# Lab notes: a helical minibinder against a PaaI family thioesterase

The target is a PaaI family thioesterase from an Actinomycetota bacterium; the sequence shown may be one domain of it.

Target sequence: MDAPTQETPEEFEARRRAAEDLAAAVRALADAAVGTAVDPAVVRGTADAVRALAARLGARTTDDPYADLVRRPVDPAVPQDPMPINPIIGDCSPNRPDVTLGYRDGEVHGRACLTRRFTGPPGFAHGGITAMLADQIVAVTPGAAGRRGAITKSLAVRYRRPVPIGRELTLWGVCTPDGDDMTARFTISVADDLAIEGTAVLVPFDRMRTRRGA

Starting binder, 92 residues: GPLTQDQVYLMAALEMLGQLDSDDPDFQHVKRVLASGKNPTPAEARLIQKALKDLLKDAEKGGGWEAFKALLRKAINASPEELRRMIEEVRS

In silico complex, binder last:
Amino acid sequence: MDAPTQETPEEFEARRRAAEDLAAAVRALADAAVGTAVDPAVVRGTADAVRALAARLGARTTDDPYADLVRRPVDPAVPQDPMPINPIIGDCSPNRPDVTLGYRDGEVHGRACLTRRFTGPPGFAHGGITAMLADQIVAVTPGAAGRRGAITKSLAVRYRRPVPIGRELTLWGVCTPDGDDMTARFTISVADDLAIEGTAVLVPFDRMRTRRGA
Amino acid sequence: GPLTQDQVYLMAALEMLGQLDSDDPDFQHVKRVLASGKNPTPAEARLIQKALKDLLKDAEKGGGWEAFKALLRKAINASPEELRRMIEEVRS
Repeated sequence: MDAPTQETPEEFEARRRAAEDLAAAVRALADAAVGTAVDPAVVRGTADAVRALAARLGARTTDDPYADLVRRPVDPAVPQDPMPINPIIGDCSPNRPDVTLGYRDGEVHGRACLTRRFTGPPGFAHGGITAMLADQIVAVTPGAAGRRGAITKSLAVRYRRPVPIGRELTLWGVCTPDGDDMTARFTISVADDLAIEGTAVLVPFDRMRTRRGA
Repeated sequence: GPLTQDQVYLMAALEMLGQLDSDDPDFQHVKRVLASGKNPTPAEARLIQKALKDLLKDAEKGGGWEAFKALLRKAINASPEELRRMIEEVRS
């Protein structure tokens, strides 16, 4: 395989938009598939068609979809920009829920709506899904504070109330220094009612490299 | 035999009550009763009904799931003695 010709910025953006559009189409299909009540023959035919599309897309894949899709330079004001395939906020992820996170006044603020494909108990989001949402909220809190990136060392989640499917959620998070690490806090609320809250310990990438490299 | 839809939904509701983390002493009492494996007393069934009423309020925040909501209403409006029997049936 020859090395590819260097991609122009215009070619990158066209490819990136195509990836985003495909991811959104797959998410819409996944939502429609959960609980469809159309004729079973239509369901079976759709499964066949989807398998054919998967074979077509899988015929050639990149070794590094992360590197292929990340914009350069990354905009530090956009939480999802460095993580295009992130399963919670990635613009190119076919898996992500309807979630928006943003930075405001040194904090993370956002909204979400979890559709029926994320159902755990009847009518409510699965606790593991809301924990993934919580992890992603805290993971971007250093960026809200102008700090360098970090990974979650630990996450503690309190499930105070269940999270209804199809309802708008309000998201919040913040981090503060805590010795060599950072401590983060988060909430997930339904209207004004707290549903999920907790804390995390975050380890900055700089400290991890310094420890290993020393 | 196979469980009815109502019985499956009651099991799901009771499991959710056991998993939620509330500071409410009445709710903590419900969790202990459910974790004990013993059939609740009529007084304890009334506390379970209070917790199910809160769960119904949560469920009503979202659309759909009308059969689940209907089961919750049935359990809430049952006599404490009937709720005890319903719980015993799904736990046995």

The structures and the outcomes below are all computed: each change in binding is a prediction, and none was measured.

## Helix 1, the loop after it, and the end of helix 3

Step 1 made four mutations together: A12->I/D21->F/G63->E/W65->D. The grip of this variant on the target was predicted to tighten, and it became the baseline. In the starting binder, A12 on helix 1 touched the target's P122; I12 reached both P121 and P122. In the loop after helix 1, D21 had formed a salt bridge with the target's R158 and backbone hydrogen bonds to Y159 and R160. F21 gave up the salt bridge and the bond to R160, kept the backbone pairing with Y159, and lay against R158 and R160. In the loop after helix 3, G63 had made no steady contact, while E63 paired backbone to backbone with the target's I165 and also rested on G166. W65 had covered T119, P122 and G123; D65 kept only P122. The larger I12 probably added nonpolar contact, but the four changes came together, so none can be credited alone.

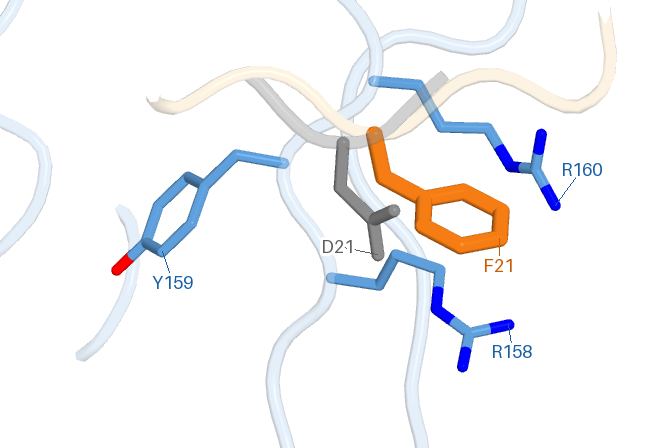
Close-up of D21->F, with the target's R158, Y159 and R160 drawn in blue, the old side chain in gray and the new one in orange. Dashes in these pictures mark polar contacts in a single prediction; a bond that most other predictions lack is treated as absent in the text.

## The helix 3 face over F124

Step 2 tried a single mutation on helix 3, A59->L. QC pass | mut A59->L | predicted affinity flag: UP. It was carried forward as the new baseline. A59 had met only the target's F124 with its small methyl group. L59 still covered F124 and added G123. The likely reason is size: leucine offers more nonpolar surface to this greasy patch than alanine does.

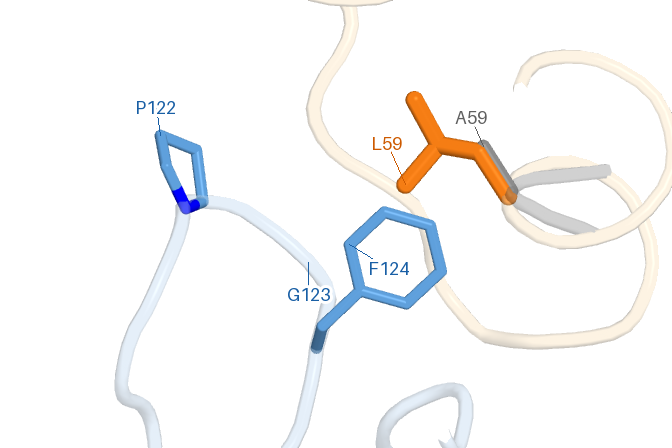
Close-up of A59->L, with the target's P122, G123 and F124 drawn.

## Helix 1 and the arginine strand

Step 3 combined M16->R/F21->R/F27->H/D54->Q. Scoring the set suggested much poorer predicted binding to the target, so the baseline stayed as it was. Before the change, M16 on helix 1 sat against the target's P121, F124 and P162, and F21 lay on R158 and R160 while pairing with Y159. F27 on helix 2 had no steady contact, and D54 on helix 3 only grazed R161. The model could not place the variant reliably, so its new contacts cannot be read. Two added arginines facing a surface already rich in arginine may have been repelled, though the set does not show which mutation did the harm.

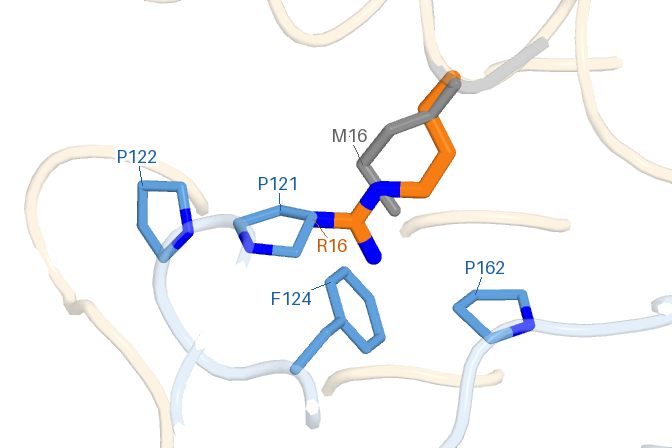
Close-up of M16->R, laid onto the earlier design's pose, with the target's P121, P122, F124 and P162 drawn.

## Helix 3 and the start of helix 4

Step 4 changed one helix 3 residue, L55->Y. In this model, the mutation appeared to leave the binder far worse at binding the target, and it was dropped. L55 had packed against the target's F124 and P162, and Y55 still touched both. Nearby, however, the binder's K61 lost its backbone hydrogen bond to R167 and its contact with P164, while D58 moved from P162 to P164. Tyrosine is larger than leucine and carries a polar hydroxyl, which may suit this nonpolar spot less well.

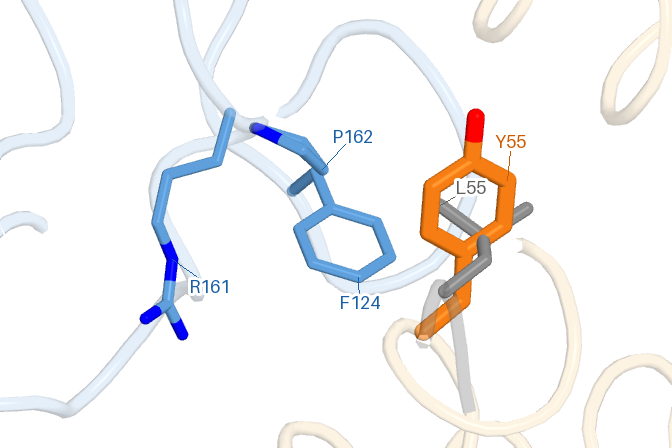
Close-up of L55->Y, with the target's F124, R161 and P162 drawn.

Step 5 tested K69->A on helix 4. The variant's affinity for the target was estimated to be higher than the baseline's, and A69 was carried forward. Neither K69 nor A69 made a steady contact with the target. The one recorded gain was elsewhere, where the binder's L20 now also touched R160. The contacts do not really explain this predicted improvement.

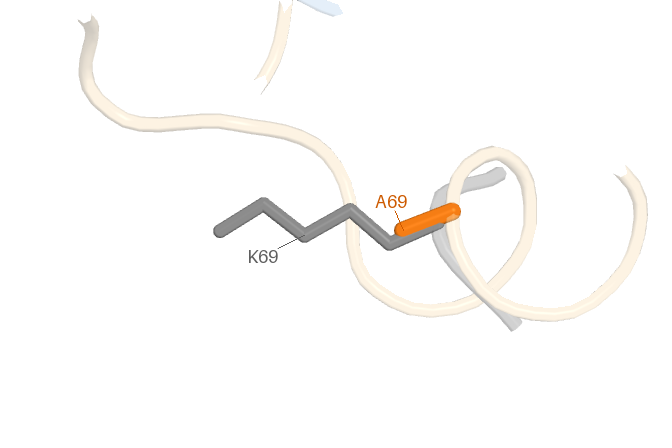
Close-up of K69->A, where no target residue is close enough to be drawn.

Step 6 returned to L55->Y, this time with A69 in the baseline. The grip of the variant on the target was predicted to loosen, and L55 was kept. L55 again started on the target's F124 and P162, but Y55 now only brushed F124, and K61 lost its contact with P164. The same inference holds as before: a larger, more polar ring seems a poorer match here than leucine's compact nonpolar side chain.

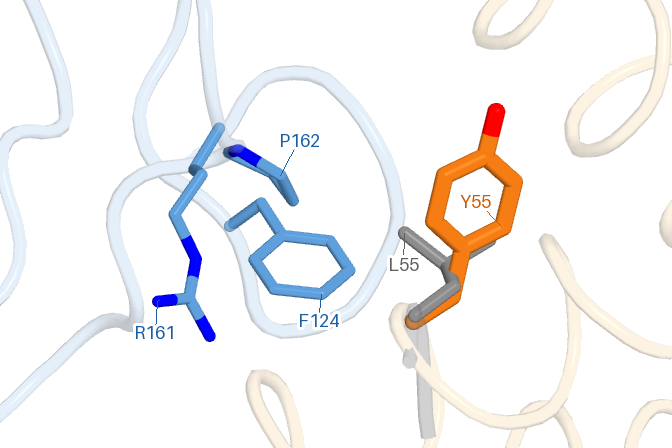
Close-up of L55->Y on the later baseline, with the target's F124, R161 and P162 drawn.

Step 7 took the neighboring helix 3 position, D54->M. QC pass | mut D54->M | predicted affinity flag: FLAT. The baseline did not change. D54 had grazed the target's R161, and M54 did the same. Exchanging a negative side chain for a nonpolar one made little predicted difference, probably because the contact was so slight.

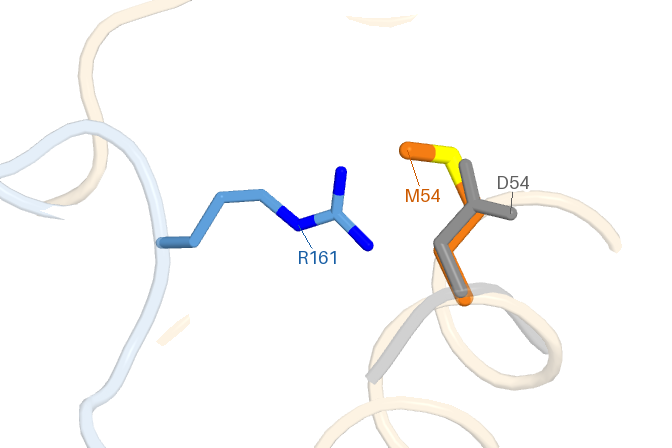
Close-up of D54->M, with the target's R161 drawn.

Step 8 tried F68->M on helix 4. Scoring suggested essentially unchanged predicted binding to the target, and F68 was retained. F68 had rested on the target's P122 and F124, whereas M68 kept only P122. Both side chains are large and nonpolar, which may be why losing one contact cost so little.

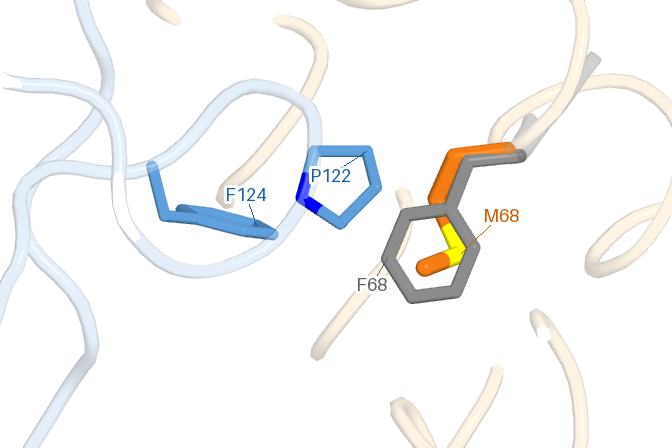
Close-up of F68->M, with the target's P122 and F124 drawn.

## The helix 3 end and the loop beyond it

Step 9 changed L59->W. In this model, the mutation appeared to leave the binder far worse at binding the target, and L59 stayed. L59 had covered G123 and F124; W59 held only F124. Beyond it, K61 lost its backbone hydrogen bond to R167, and E63 lost its salt bridge with R116 and its packing on I165. Tryptophan is much bulkier than leucine and was probably too large to fit without disturbing these neighbors.

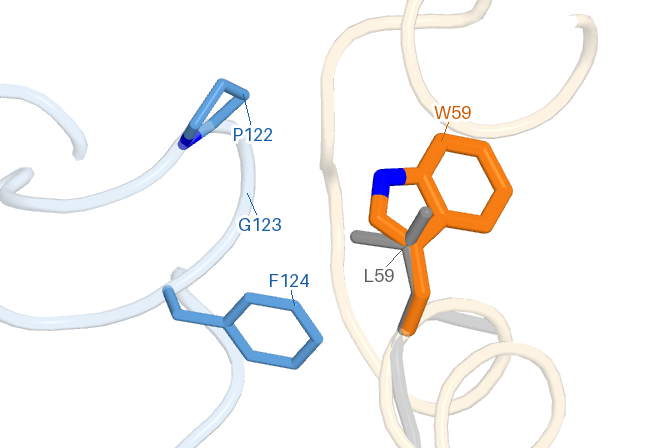
Close-up of L59->W, with the target's P122, G123 and F124 drawn.

Step 10 introduced D58->P on helix 3. The variant's affinity was estimated to be far lower than that of the baseline, which was kept. D58 had formed a salt bridge with the target's R161 and packed on F124 and P162. P58 could not replace that charge pairing; it touched F124 and P164 and made a backbone hydrogen bond to R167. K61 lost its own bond to R167, and L55 lost F124. Loss of the negative charge is a likely part of the cost, and proline also tends to disrupt helices.

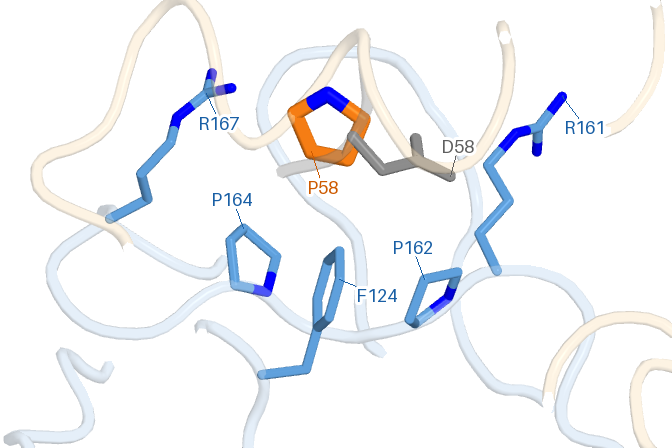
Close-up of D58->P, with the target's F124, R161, P162, P164 and R167 drawn.

Step 11 joined F21->M/S22->T/K61->I/F68->L. The grip of this variant on the target was predicted to loosen badly, and the set was dropped. K61 had combined a salt bridge to the target's D193, a backbone hydrogen bond to R167 and packing on P164 and V190. I61 retained only the packing. M21 kept the backbone pairing with Y159 but shifted from R160 to Y159, T22 grazed R160 as S22 had, and L68 held P122 without F124. Isoleucine has no charge to offer D193, a plausible contributor, but the set cannot assign blame.

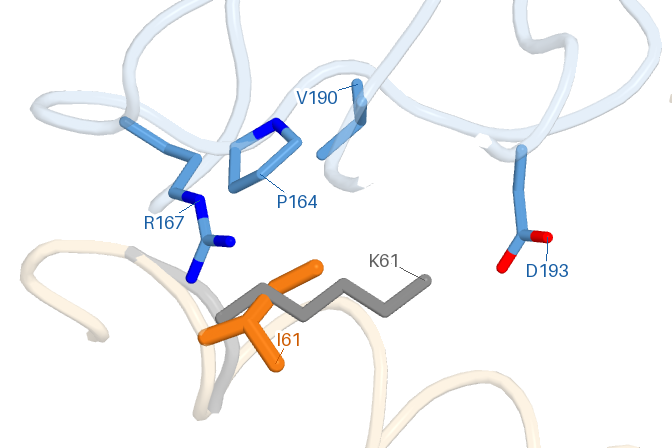
Close-up of K61->I, with the target's P164, R167, V190 and D193 drawn.

## Back along the loops

Step 12 tested F21->D alone. QC pass | mut F21->D | predicted affinity flag: FLAT. The baseline kept F21. F21 had packed on the target's R158 and R160; D21 formed a salt bridge with R158 instead, and both kept the backbone pairing with Y159. D23 gained a salt bridge with R158, while L20 lost R160. The new charge pairing may have roughly offset the lost packing.

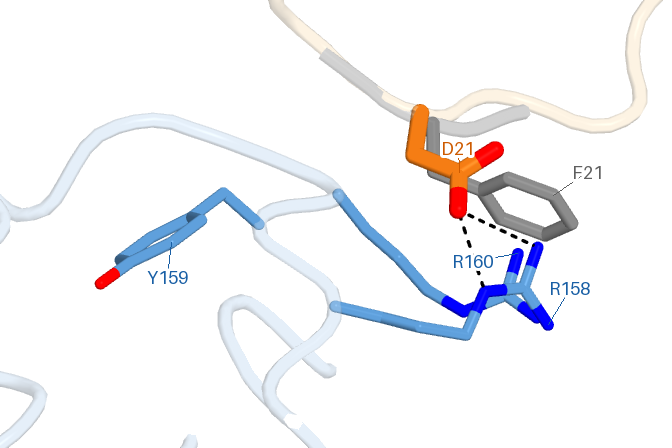
Close-up of F21->D, with the target's R158, Y159 and R160 drawn.

Step 13 made G62->A in the loop after helix 3. Scoring suggested poorer predicted binding to the target, and G62 was kept. G62 had only skimmed P164, I165 and R167, while A62 packed on G123 and P164. Even so, K61 lost its backbone hydrogen bond to R167, L55 lost P162 and L20 lost R160. The extra methyl group may crowd a tight spot.

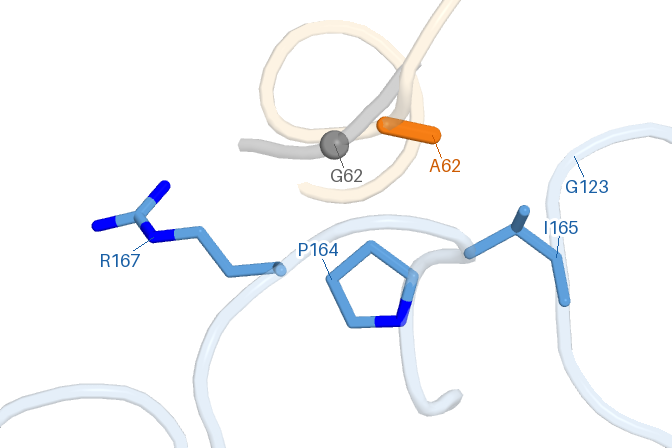
Close-up of G62->A, with the target's G123, P164, I165 and R167 drawn.

Step 14 changed L20->K in the loop after helix 1. In this model, the mutation appeared to leave the binder far worse at binding the target, so L20 remained. L20 had packed across Y159, R160, R161 and P162. The model gave no dependable placement for K20, so its contacts are unknown. A positive charge beside the target's arginines would probably be repelled.

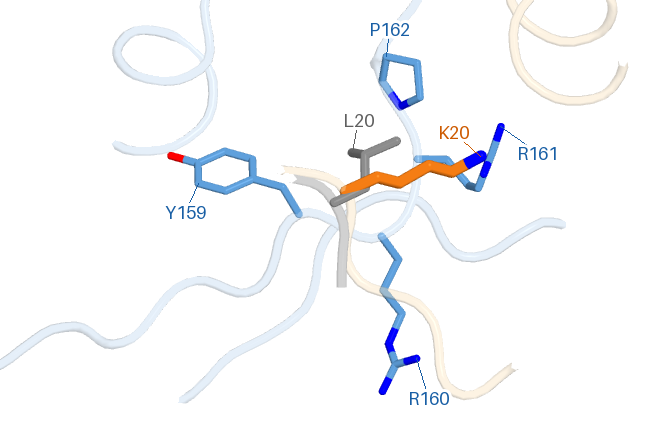
Close-up of L20->K, laid onto the earlier design's pose, with the target's Y159, R160, R161 and P162 drawn.

Step 15 tried E63->Q. The variant's affinity was estimated to be close to that of the baseline, which was left unchanged. E63 had formed a salt bridge with the target's R116, paired backbone to backbone with I165, and packed on I165 and G166. Q63 lost only the salt bridge from this list, though F21 also lost R160. The charge at 63 therefore seems to matter little.

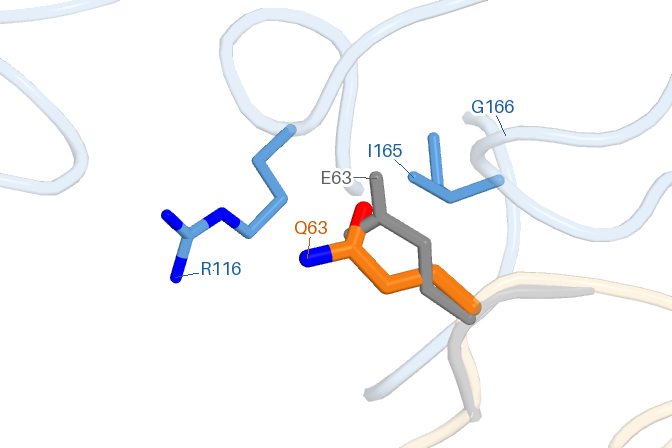
Close-up of E63->Q, with the target's R116, I165 and G166 drawn.

## The whole interface

The best design was the baseline from step 5, carrying A12->I/D21->F/A59->L/G63->E/W65->D/K69->A. It was predicted to bind far better than the starting binder.

Best binder: GPLTQDQVYLMIALEMLGQLFSDDPDFQHVKRVLASGKNPTPAEARLIQKALKDLLKDLEKGEGDEAFAALLRKAINASPEELRRMIEEVRS

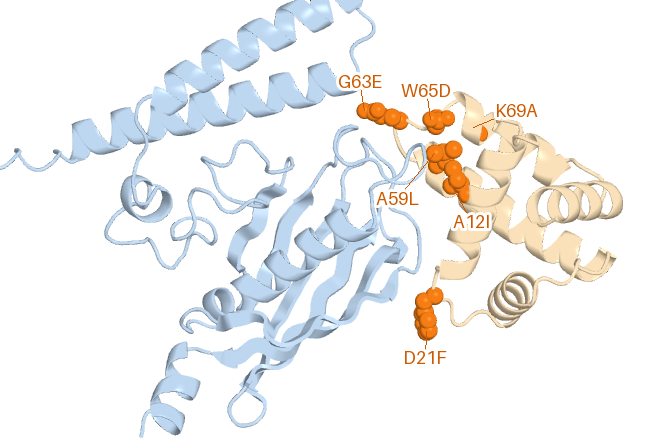
The whole final complex, with the target in pale blue, the binder in pale orange and the side chains that differ from the start shown as orange spheres.

## What this target wants from a binder

The predictions favor a nonpolar helical face over the target's P121, P122, F124 and P162. Leucine was preferred at 55 and 59: tyrosine did worse at 55 in both tests, and at 59 alanine seemed too small and tryptophan too large. Position 68 accepted phenylalanine or methionine.

Beside the target's arginines, the predictions favor leucine at 20 and disfavor lysine there. Aspartate at 58 pairs with R161 and should not become proline. Position 21 tolerated either phenylalanine or aspartate. Arginine at 16 and 21 was tested only within a failed set, so the case against it is weaker.

At the end of helix 3, K61 appears useful for reaching both D193 and R167, though its replacement was never tested alone. Glycine suits 62 better than alanine, and 63 can be glutamate or glutamine. The benefits of I12, E63 and D65 were never separated, and the gain from A69 remains unexplained.